# Mutating a nanobody against a Lentisphaerota low-complexity protein

Target, a low-complexity protein from unclassified Lentisphaerota: MPEMKQSKMFHFLRDGKIEDFNRELQRGTAVDLENADLRGVDLRGCNLKGVSLKGAYMSYTDLRGLDLRFSNLEGASIKSAKISGAYFPENIMPEEILMSVTQGTRMRTVKHHVYEEKGKEQ

Starting nanobody, numbered sequentially along its chain: QVQLVESGGRLVQTGGSLRLSCAASGDTFSSMSVGWFRQAPGKEREFVAAIGRGGDRTYYADSVAGRFTISRDNAKNTVALQMNSLKPEDTAIYYCAALEMSPGEVDDVYWGQGTQVTVSS

In silico complex, binder last:
């Protein structure tokens, strides 16, 4: 379920105060955005390097131009997000991005995909 | 700018087969990930199948697994959806969509205009 975090850092994003978020991040303030409700938020200009977005809900979120290469996006969903110009981590296959942006599936990270008895995948 | 055109949609009987094709303008189609999606009247668009740039990764919705096969022919700049054992529940407008990426960077997502598939009882 999407989490409405209680932290100042989360509310900076929800309130569109991106420069305040970036300033506090640079000061070393801890950030918890895992499973966060970021639906409809405009994140353009946000520095998310080293910030985990694992499981984050980013439907209709504006991600254009963001550098997400150093963020954890495992399990995040981006249904109908604006993603043009964004850089995605190498461990997320383009098909995962396509499925998530179109249908809101949770993005999976790269696995060594060999069919084995103990860990079948589709 | 990339344009996608679906073709092959028509009326078929339950248990029949149909092959859809998605063709793209331009030389970059072989570098794109492509998916098929469908929307029945009054329902949300849903995922059907997707295929990676090299054709080595394929993905299917549970509702079509074992009945539908996605494939690509990069020499012809096409992606196909072979639909077997069709059911009335497969009736929908079928759309292809493609994700274009430069190394690491999303360029854009492109959609076709759709092709109607109708499966009669």
């Amino acid at each position: 379920m999407p989490e409405m975090k209680q932290s100042k850092m989360f509310h900076f994003l929800r309130d569109g105060k991106i420069e305040d978020f970036n300033r506090e991040l640079q000061r070393g303030t801890a950030v918890d955005l895992e499973n966060a409700d970021l639906r409809g938020v405009d994140l353009r200009g946000c520095n998310l390097k080293g910030v985990s977005l694992k499981g984050a809900y980013m439907s209709y979120t504006d991600l254009r131009g963001l550098d997400l290469r150093f963020s954890n996006l495992e399990g995040a969903s981006i249904k109908s997000a604006k993603i043009s110009g964004a850089y995605f981590p190498e461990n997320i296959m383009p098909e995962e991005i396509l499925m998530s942006v179109t249908q809101g599936t949770r993005m999976r990270t790269v696995k060594h995909h060999v069919y084995e008895e103990k860990g079948k995948e589709q | 700018q990339v344009q996608l055109v679906e073709s092959g949609g028509r009326l078929v009987q339950t248990g029949g087969s149909l092959r859809l094709s998605c063709a793209a303008s331009g030389d970059t189609f072989s570098s794109m990930s492509v998916g098929w999606f469908r929307q029945a009247p009054g329902k949300e668009r849903e995922f059907v199948a997707a295929i990676g740039r090299g054709g080595d990764r394929t993905y299917y919705a549970d509702s079509v697994a074992g009945r539908f096969t996605i494939s690509r022919d990069n020499a012809k700049n096409t992606v196909a959806l072979q639909m077997n054992s069709l059911k009335p529940e497969d009736t929908a407008i079928y759309y292809c969509a493609a994700l274009e990426m430069s190394p690491g960077e999303v360029d854009d997502v492109y959609w076709g205009q759709g092709t109607q598939v109708t499966v009669s009882s």

All structures and effects here come from comparing computer predictions, not from measurement.

## CDR3 beside target Y87

Does E105R impair binding to the target? No, predicted binding improves, and the mutation is kept. The CDR3 glutamate lay against target G85 and Y87 and hydrogen-bonded to Y87. Arginine preserves the packing without that bond, so the bond seems dispensable, though the contacts do not explain the gain.

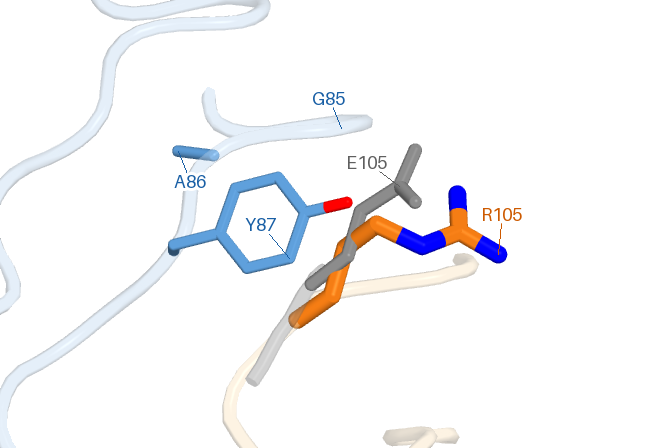
E105R beside target G85, A86 and Y87, with the old side chain gray, the new one orange and target residues blue. In every panel, a dashed line is a polar contact in that particular model; the discussion ignores those that don't recur across predictions.

## CDR1 and CDR2

Would you expect V34W/D56I to help the binder engage the target? No, it should hinder engagement. CDR1 position 34 only grazes target L98 before and after, while I56 in CDR2 gains contact with target K120. The cost is not evident from these contacts.

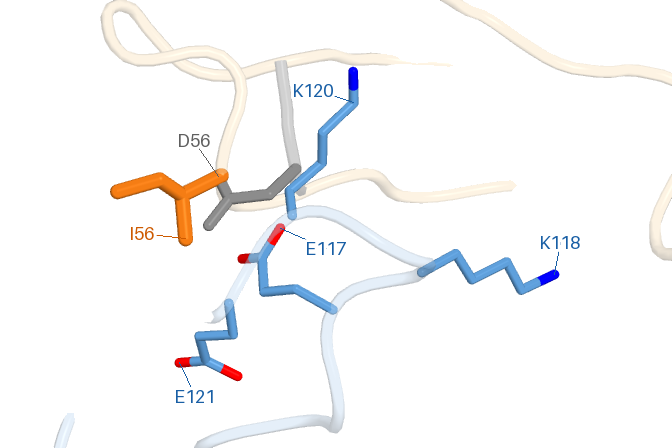
D56I near target E117, K118, K120 and E121.

After S33V, does binding go down? Yes, it is predicted to fall. Valine retains this CDR1 position's contact with target P94 and E95 and adds L98, but cannot hydrogen-bond to E95 as serine did. The hydroxyl appears worth more than the extra packing.

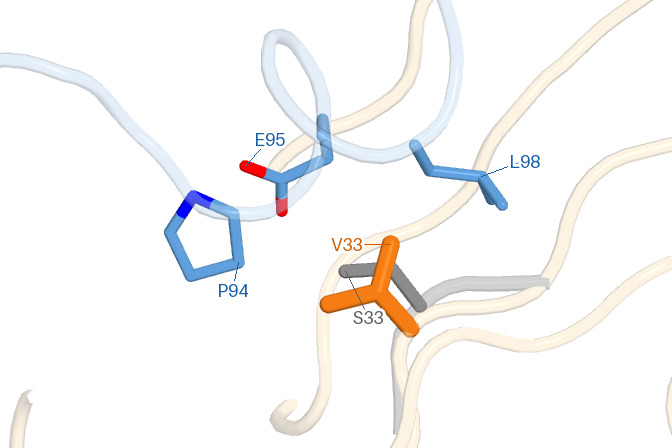
S33V with target P94, E95 and L98.

Does G52V impair binding? Yes, predicted binding suffers greatly. Glycine in CDR2 only brushed target E95, whereas valine presses against it and the binder shifts. Binder Y59 gains a hydrogen bond to E95 but leaves target M99, and binder S33 loses its bond to E95. A branched side chain probably crowds this spot.

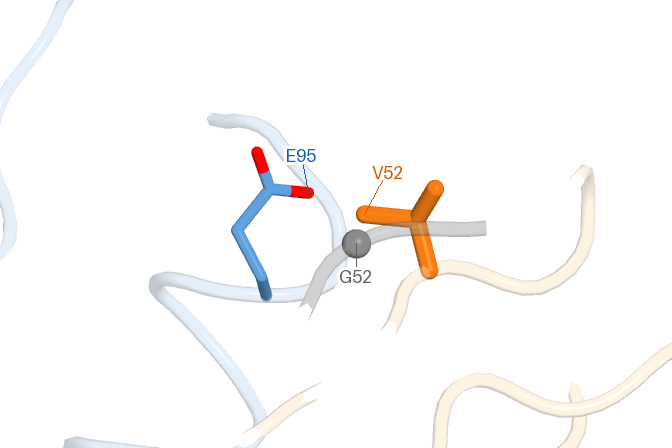
G52V next to target E95.

## CDR3 and the neighbouring loops

Would you expect V106W to help engagement? No, it should hinder it severely. The CDR3 valine rested on target I83 and F88. Tryptophan keeps the backbone bonds to target G85 and A86 but trades I83 for P94 and I97. Binder L99 and M101 lose some packing, and G104 loses its backbone bond to target F88, suggesting that the ring displaces its neighbours.

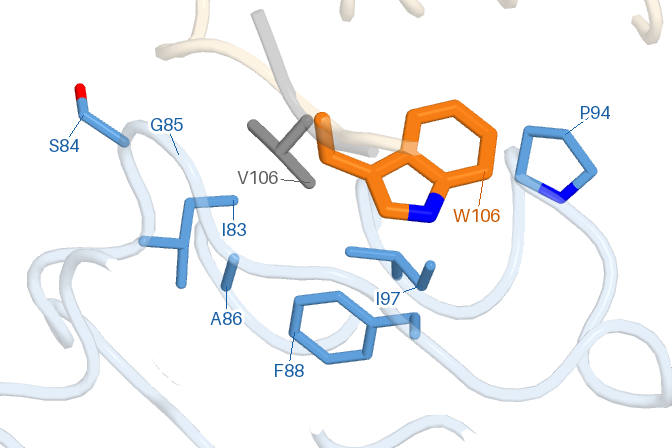
V106W among target I83, F88, P94 and I97.

With R57G/V106S, does binding drop? Yes, the modelled drop is large. Glycine removes the CDR2 arginine's salt bridge to target E95 and its contact with M93. Serine stays against target I83 and F88 and bonds to the I83 backbone, but puts a polar group on a hydrophobic surface. Either mutation could be responsible.

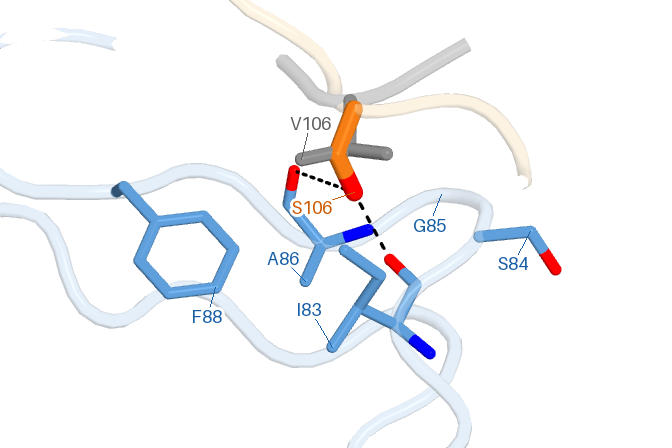
V106S beside target I83, G85, A86 and F88.

Does S33Y/L99M/R105N impair binding? Yes, severely in the prediction, which no longer places the binder reliably. The step alters the serine bonded to target E95, the CDR3 leucine covering target P94, I97 and L98, and the arginine lying on target Y87. Their separate effects cannot be told apart.

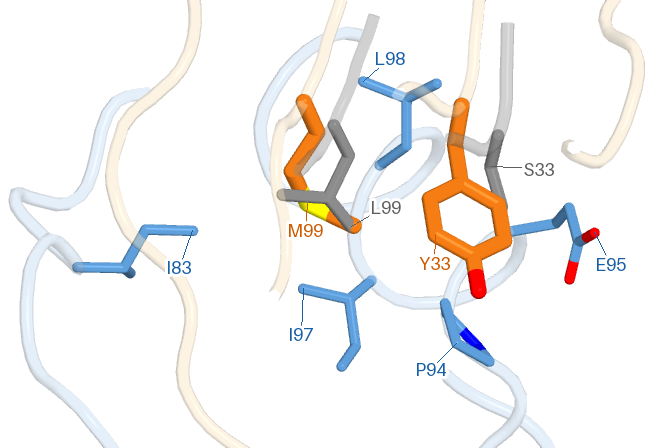
L99M and S33Y with target P94, E95, I97 and L98.

## CDR2 and CDR3 around target F88 to M99

Would you expect G52S/R53M to help? Yes, it should, and both mutations join the best design so far. These CDR2 positions only skimmed target E95. Serine still does, while methionine settles on target P94 as binder S33 leaves it, and binder Y59 gains a hydrogen bond to E95. Methionine plausibly suits the nonpolar proline ring, although neither mutation is tested alone.

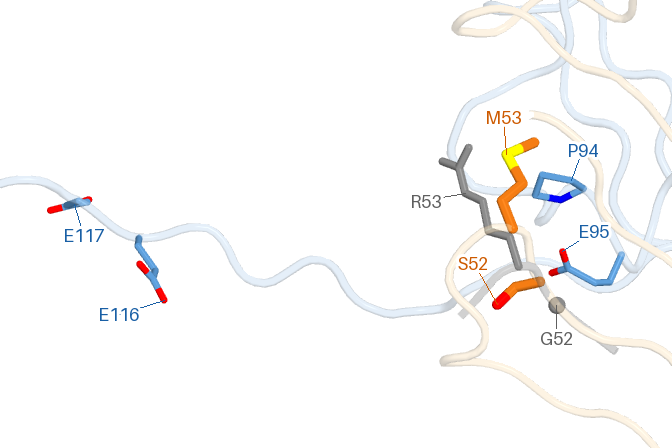
R53M and G52S near target P94 and E95.

After R57H/L99S, does binding weaken? Yes, predicted binding falls steeply, with no dependable binding arrangement. Histidine is shorter than arginine and mostly uncharged, so it is unlikely to maintain the salt bridge to target E95. Serine offers little to the hydrophobic target patch that leucine covered.

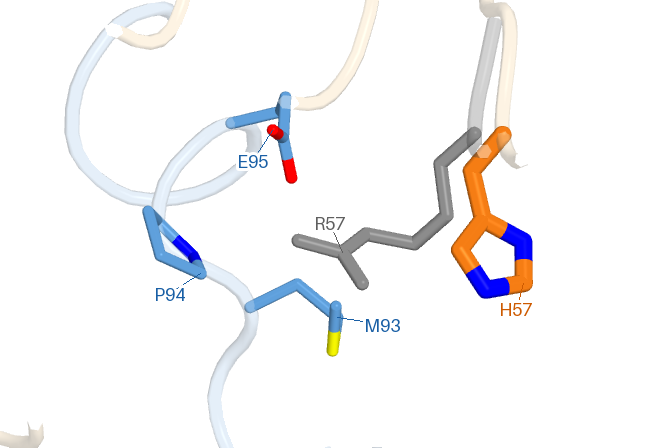
R57H by target M93, P94 and E95.

Does I51S/G104A impair binding? Yes, the computed loss is large. In CDR3, alanine keeps glycine's backbone bond to target F88 and adds contact with R69. In CDR2, position 51 loses its faint touch on target E95, and binder S33 loses its hydrogen bond there. Isoleucine 51 usually faces a nanobody's core, so serine may unsettle the loop.

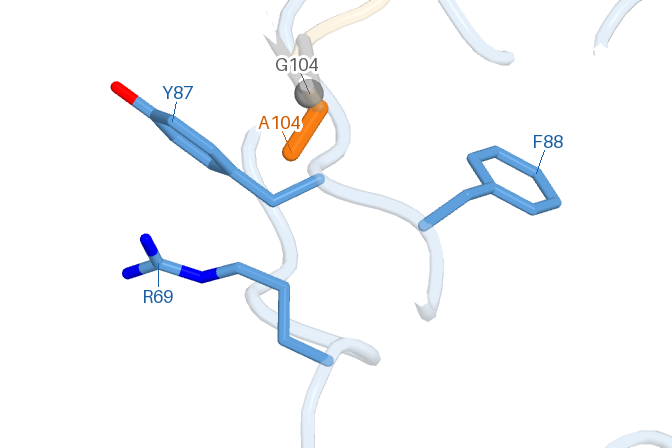
G104A with target R69, Y87 and F88.

Would you expect R57K/G104I to help engagement? No, it should hinder it. Lysine still touches target M93 but, despite its charge, makes no salt bridge to E95. Isoleucine keeps the backbone bond to target F88 and adds R69 and Y87. Binder M53 leaves target P94 and Y59 loses its bond to E95, so the losses may outweigh the new packing.

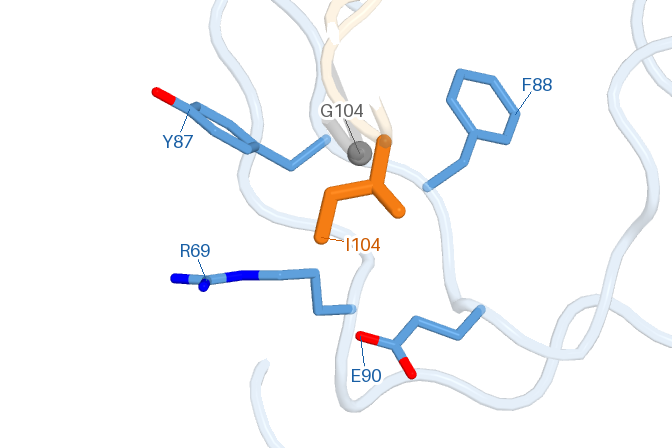
G104I beside target R69, Y87, F88 and E90.

Following R57S/L99F, does binding decline? Yes, sharply in the model, and the binder's placement becomes uncertain. Serine cannot replace the salt bridge to target E95. Phenylalanine is hydrophobic like leucine, but its rigid ring may fit target P94, I97 and L98 poorly.

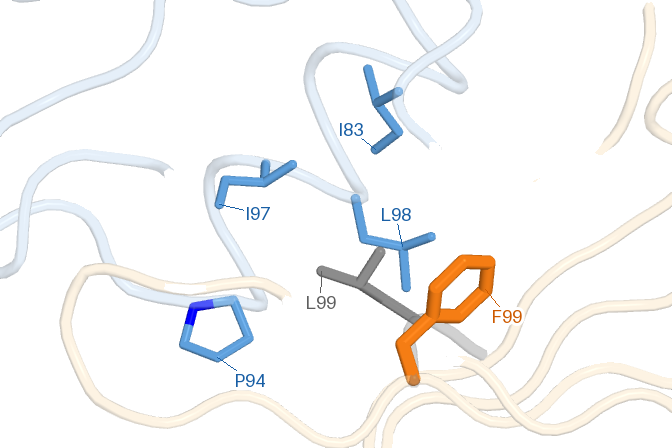
L99F with target I83, P94, I97 and L98.

Does I51R/G104V impair binding? Yes, a heavy loss is predicted. Valine holds the backbone bond to target F88 and gains R69 and E90. Arginine, like isoleucine, hardly reaches target E95, and binder S33 replaces M53 on target P94. A charge at the probably inward-facing position 51 could disturb CDR2, but the step does not isolate it.

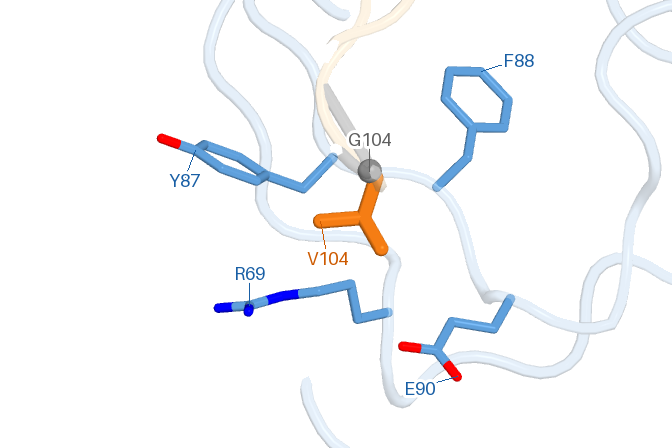
G104V near target R69, F88 and E90.

Would you expect Y59N/L99S to help? No, it should hinder engagement badly, and no trustworthy complex emerges. The CDR2 tyrosine bonded to target E95 and leaned on M99, while the leucine covered target P94, I97 and L98. Smaller polar residues probably leave both surfaces poorly covered.

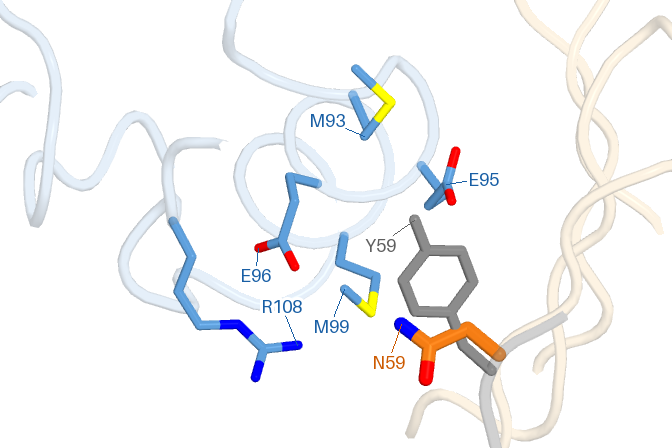
Y59N near target M93, E95 and M99.

After L99I/G104R/D107M, does binding go down? No, it is predicted to go up, and all three CDR3 mutations are carried forward. Isoleucine retains leucine's contacts with target P94, I97 and L98. Arginine keeps the backbone bond to target F88, lies against E90, and donates side-chain hydrogen bonds to the backbone of F88, P89 and I92. Position 107 stays marginal, near target S84, while framework R45 gains bonds to target Q103. The reach of R104 is an appealing explanation, but the credit belongs to the set.

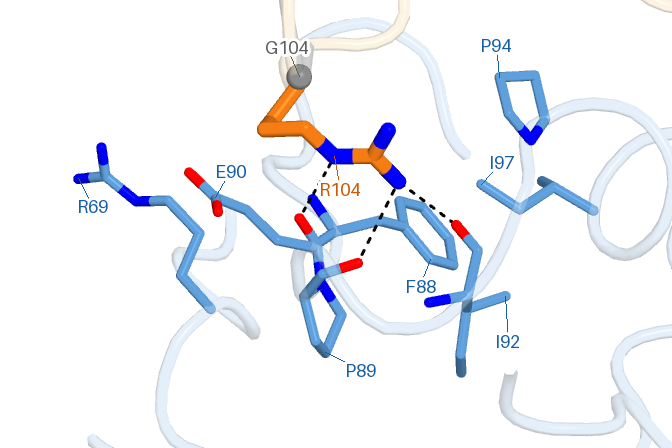
G104R with target F88, P89, E90 and I92.

## Around target E95

Does S33K/Y59K/I99Y impair binding? Yes, predicted binding is far weaker. Both lysines trade hydrogen bonds to target E95 for salt bridges, and tyrosine bonds to E95 too, giving up target P94 and I97. The binder shifts, pulling framework F37 off target T102 and Q103. More partners for E95 apparently cannot make up for the lost hydrophobic fit.

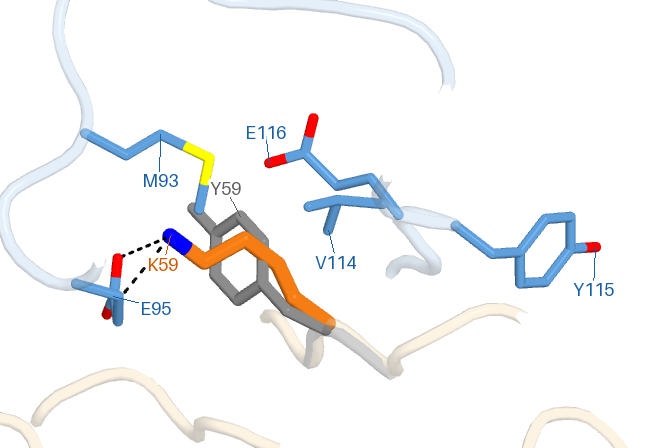
Y59K with target M93, E95 and V114, the old binder laid onto the new pose.

Would you expect S33L/R57S to help engagement? No, it should hinder it. Leucine adds contact with target P94 and L98, but the step removes both the S33 hydrogen bond and the R57 salt bridge to target E95. As with S33V, extra packing seems a poor substitute for polar bonds.

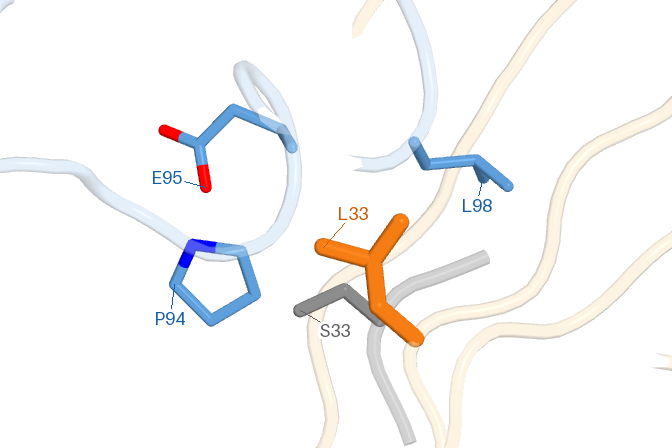
S33L against target P94, E95 and L98.

With S52Y, does binding fall? Yes, it falls in the prediction. Serine only grazed target E95, while tyrosine meets P94 and E95 and bonds to E95 through its backbone. These gains do not explain the decline, though the valine result also suggests that position 52 prefers small residues.

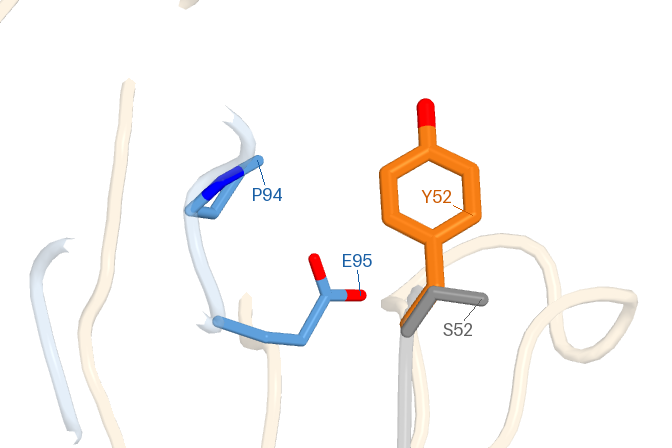
S52Y beside target P94 and E95.

## What the target wants

The best design overall carries G52S/R53M/L99I/G104R/R105 in its CDRs, the last from E105R, together with D107M. It is predicted to bind far better than the start, through a confidently modelled interface.

Final nanobody: QVQLVESGGRLVQTGGSLRLSCAASGDTFSSMSVGWFRQAPGKEREFVAAISMGGDRTYYADSVAGRFTISRDNAKNTVALQMNSLKPEDTAIYYCAAIEMSPRRVMDVYWGQGTQVTVSS

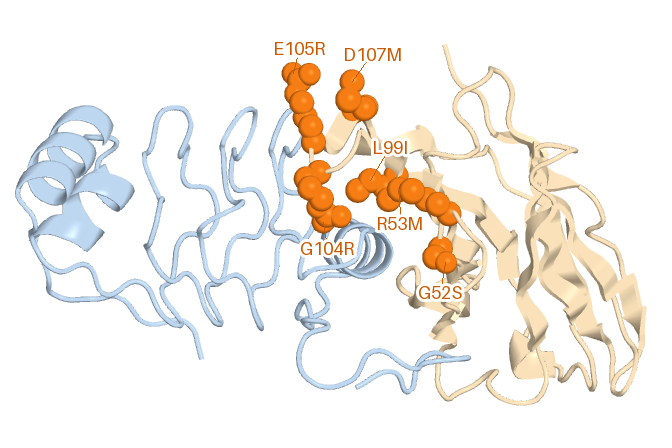
The final complex, with the target pale blue, the binder pale orange and side chains that differ from the start as orange spheres.

The predictions favor surrounding target E95 with binder S33, R57 and Y59, which supply hydroxyl groups and a long charged side chain. Next to it, target P94, I97 and L98 suit aliphatic cover from leucine or isoleucine at binder position 99, supported by M53 and M101.

CDR3 does best with its backbone bonded to target G85, A86 and F88, a compact valine at 106, and arginines at 104 and 105. Framework F37, R45, F47 and W111 meet target M99, T102 and Q103.

The predictions argue against replacing the S33 hydroxyl with a hydrophobic group, bulk at 52, and tryptophan at 106. Replacing I51, R57 or Y59, or putting a polar or aromatic residue at 99, also looks unfavorable, though those mutations appear only in combinations.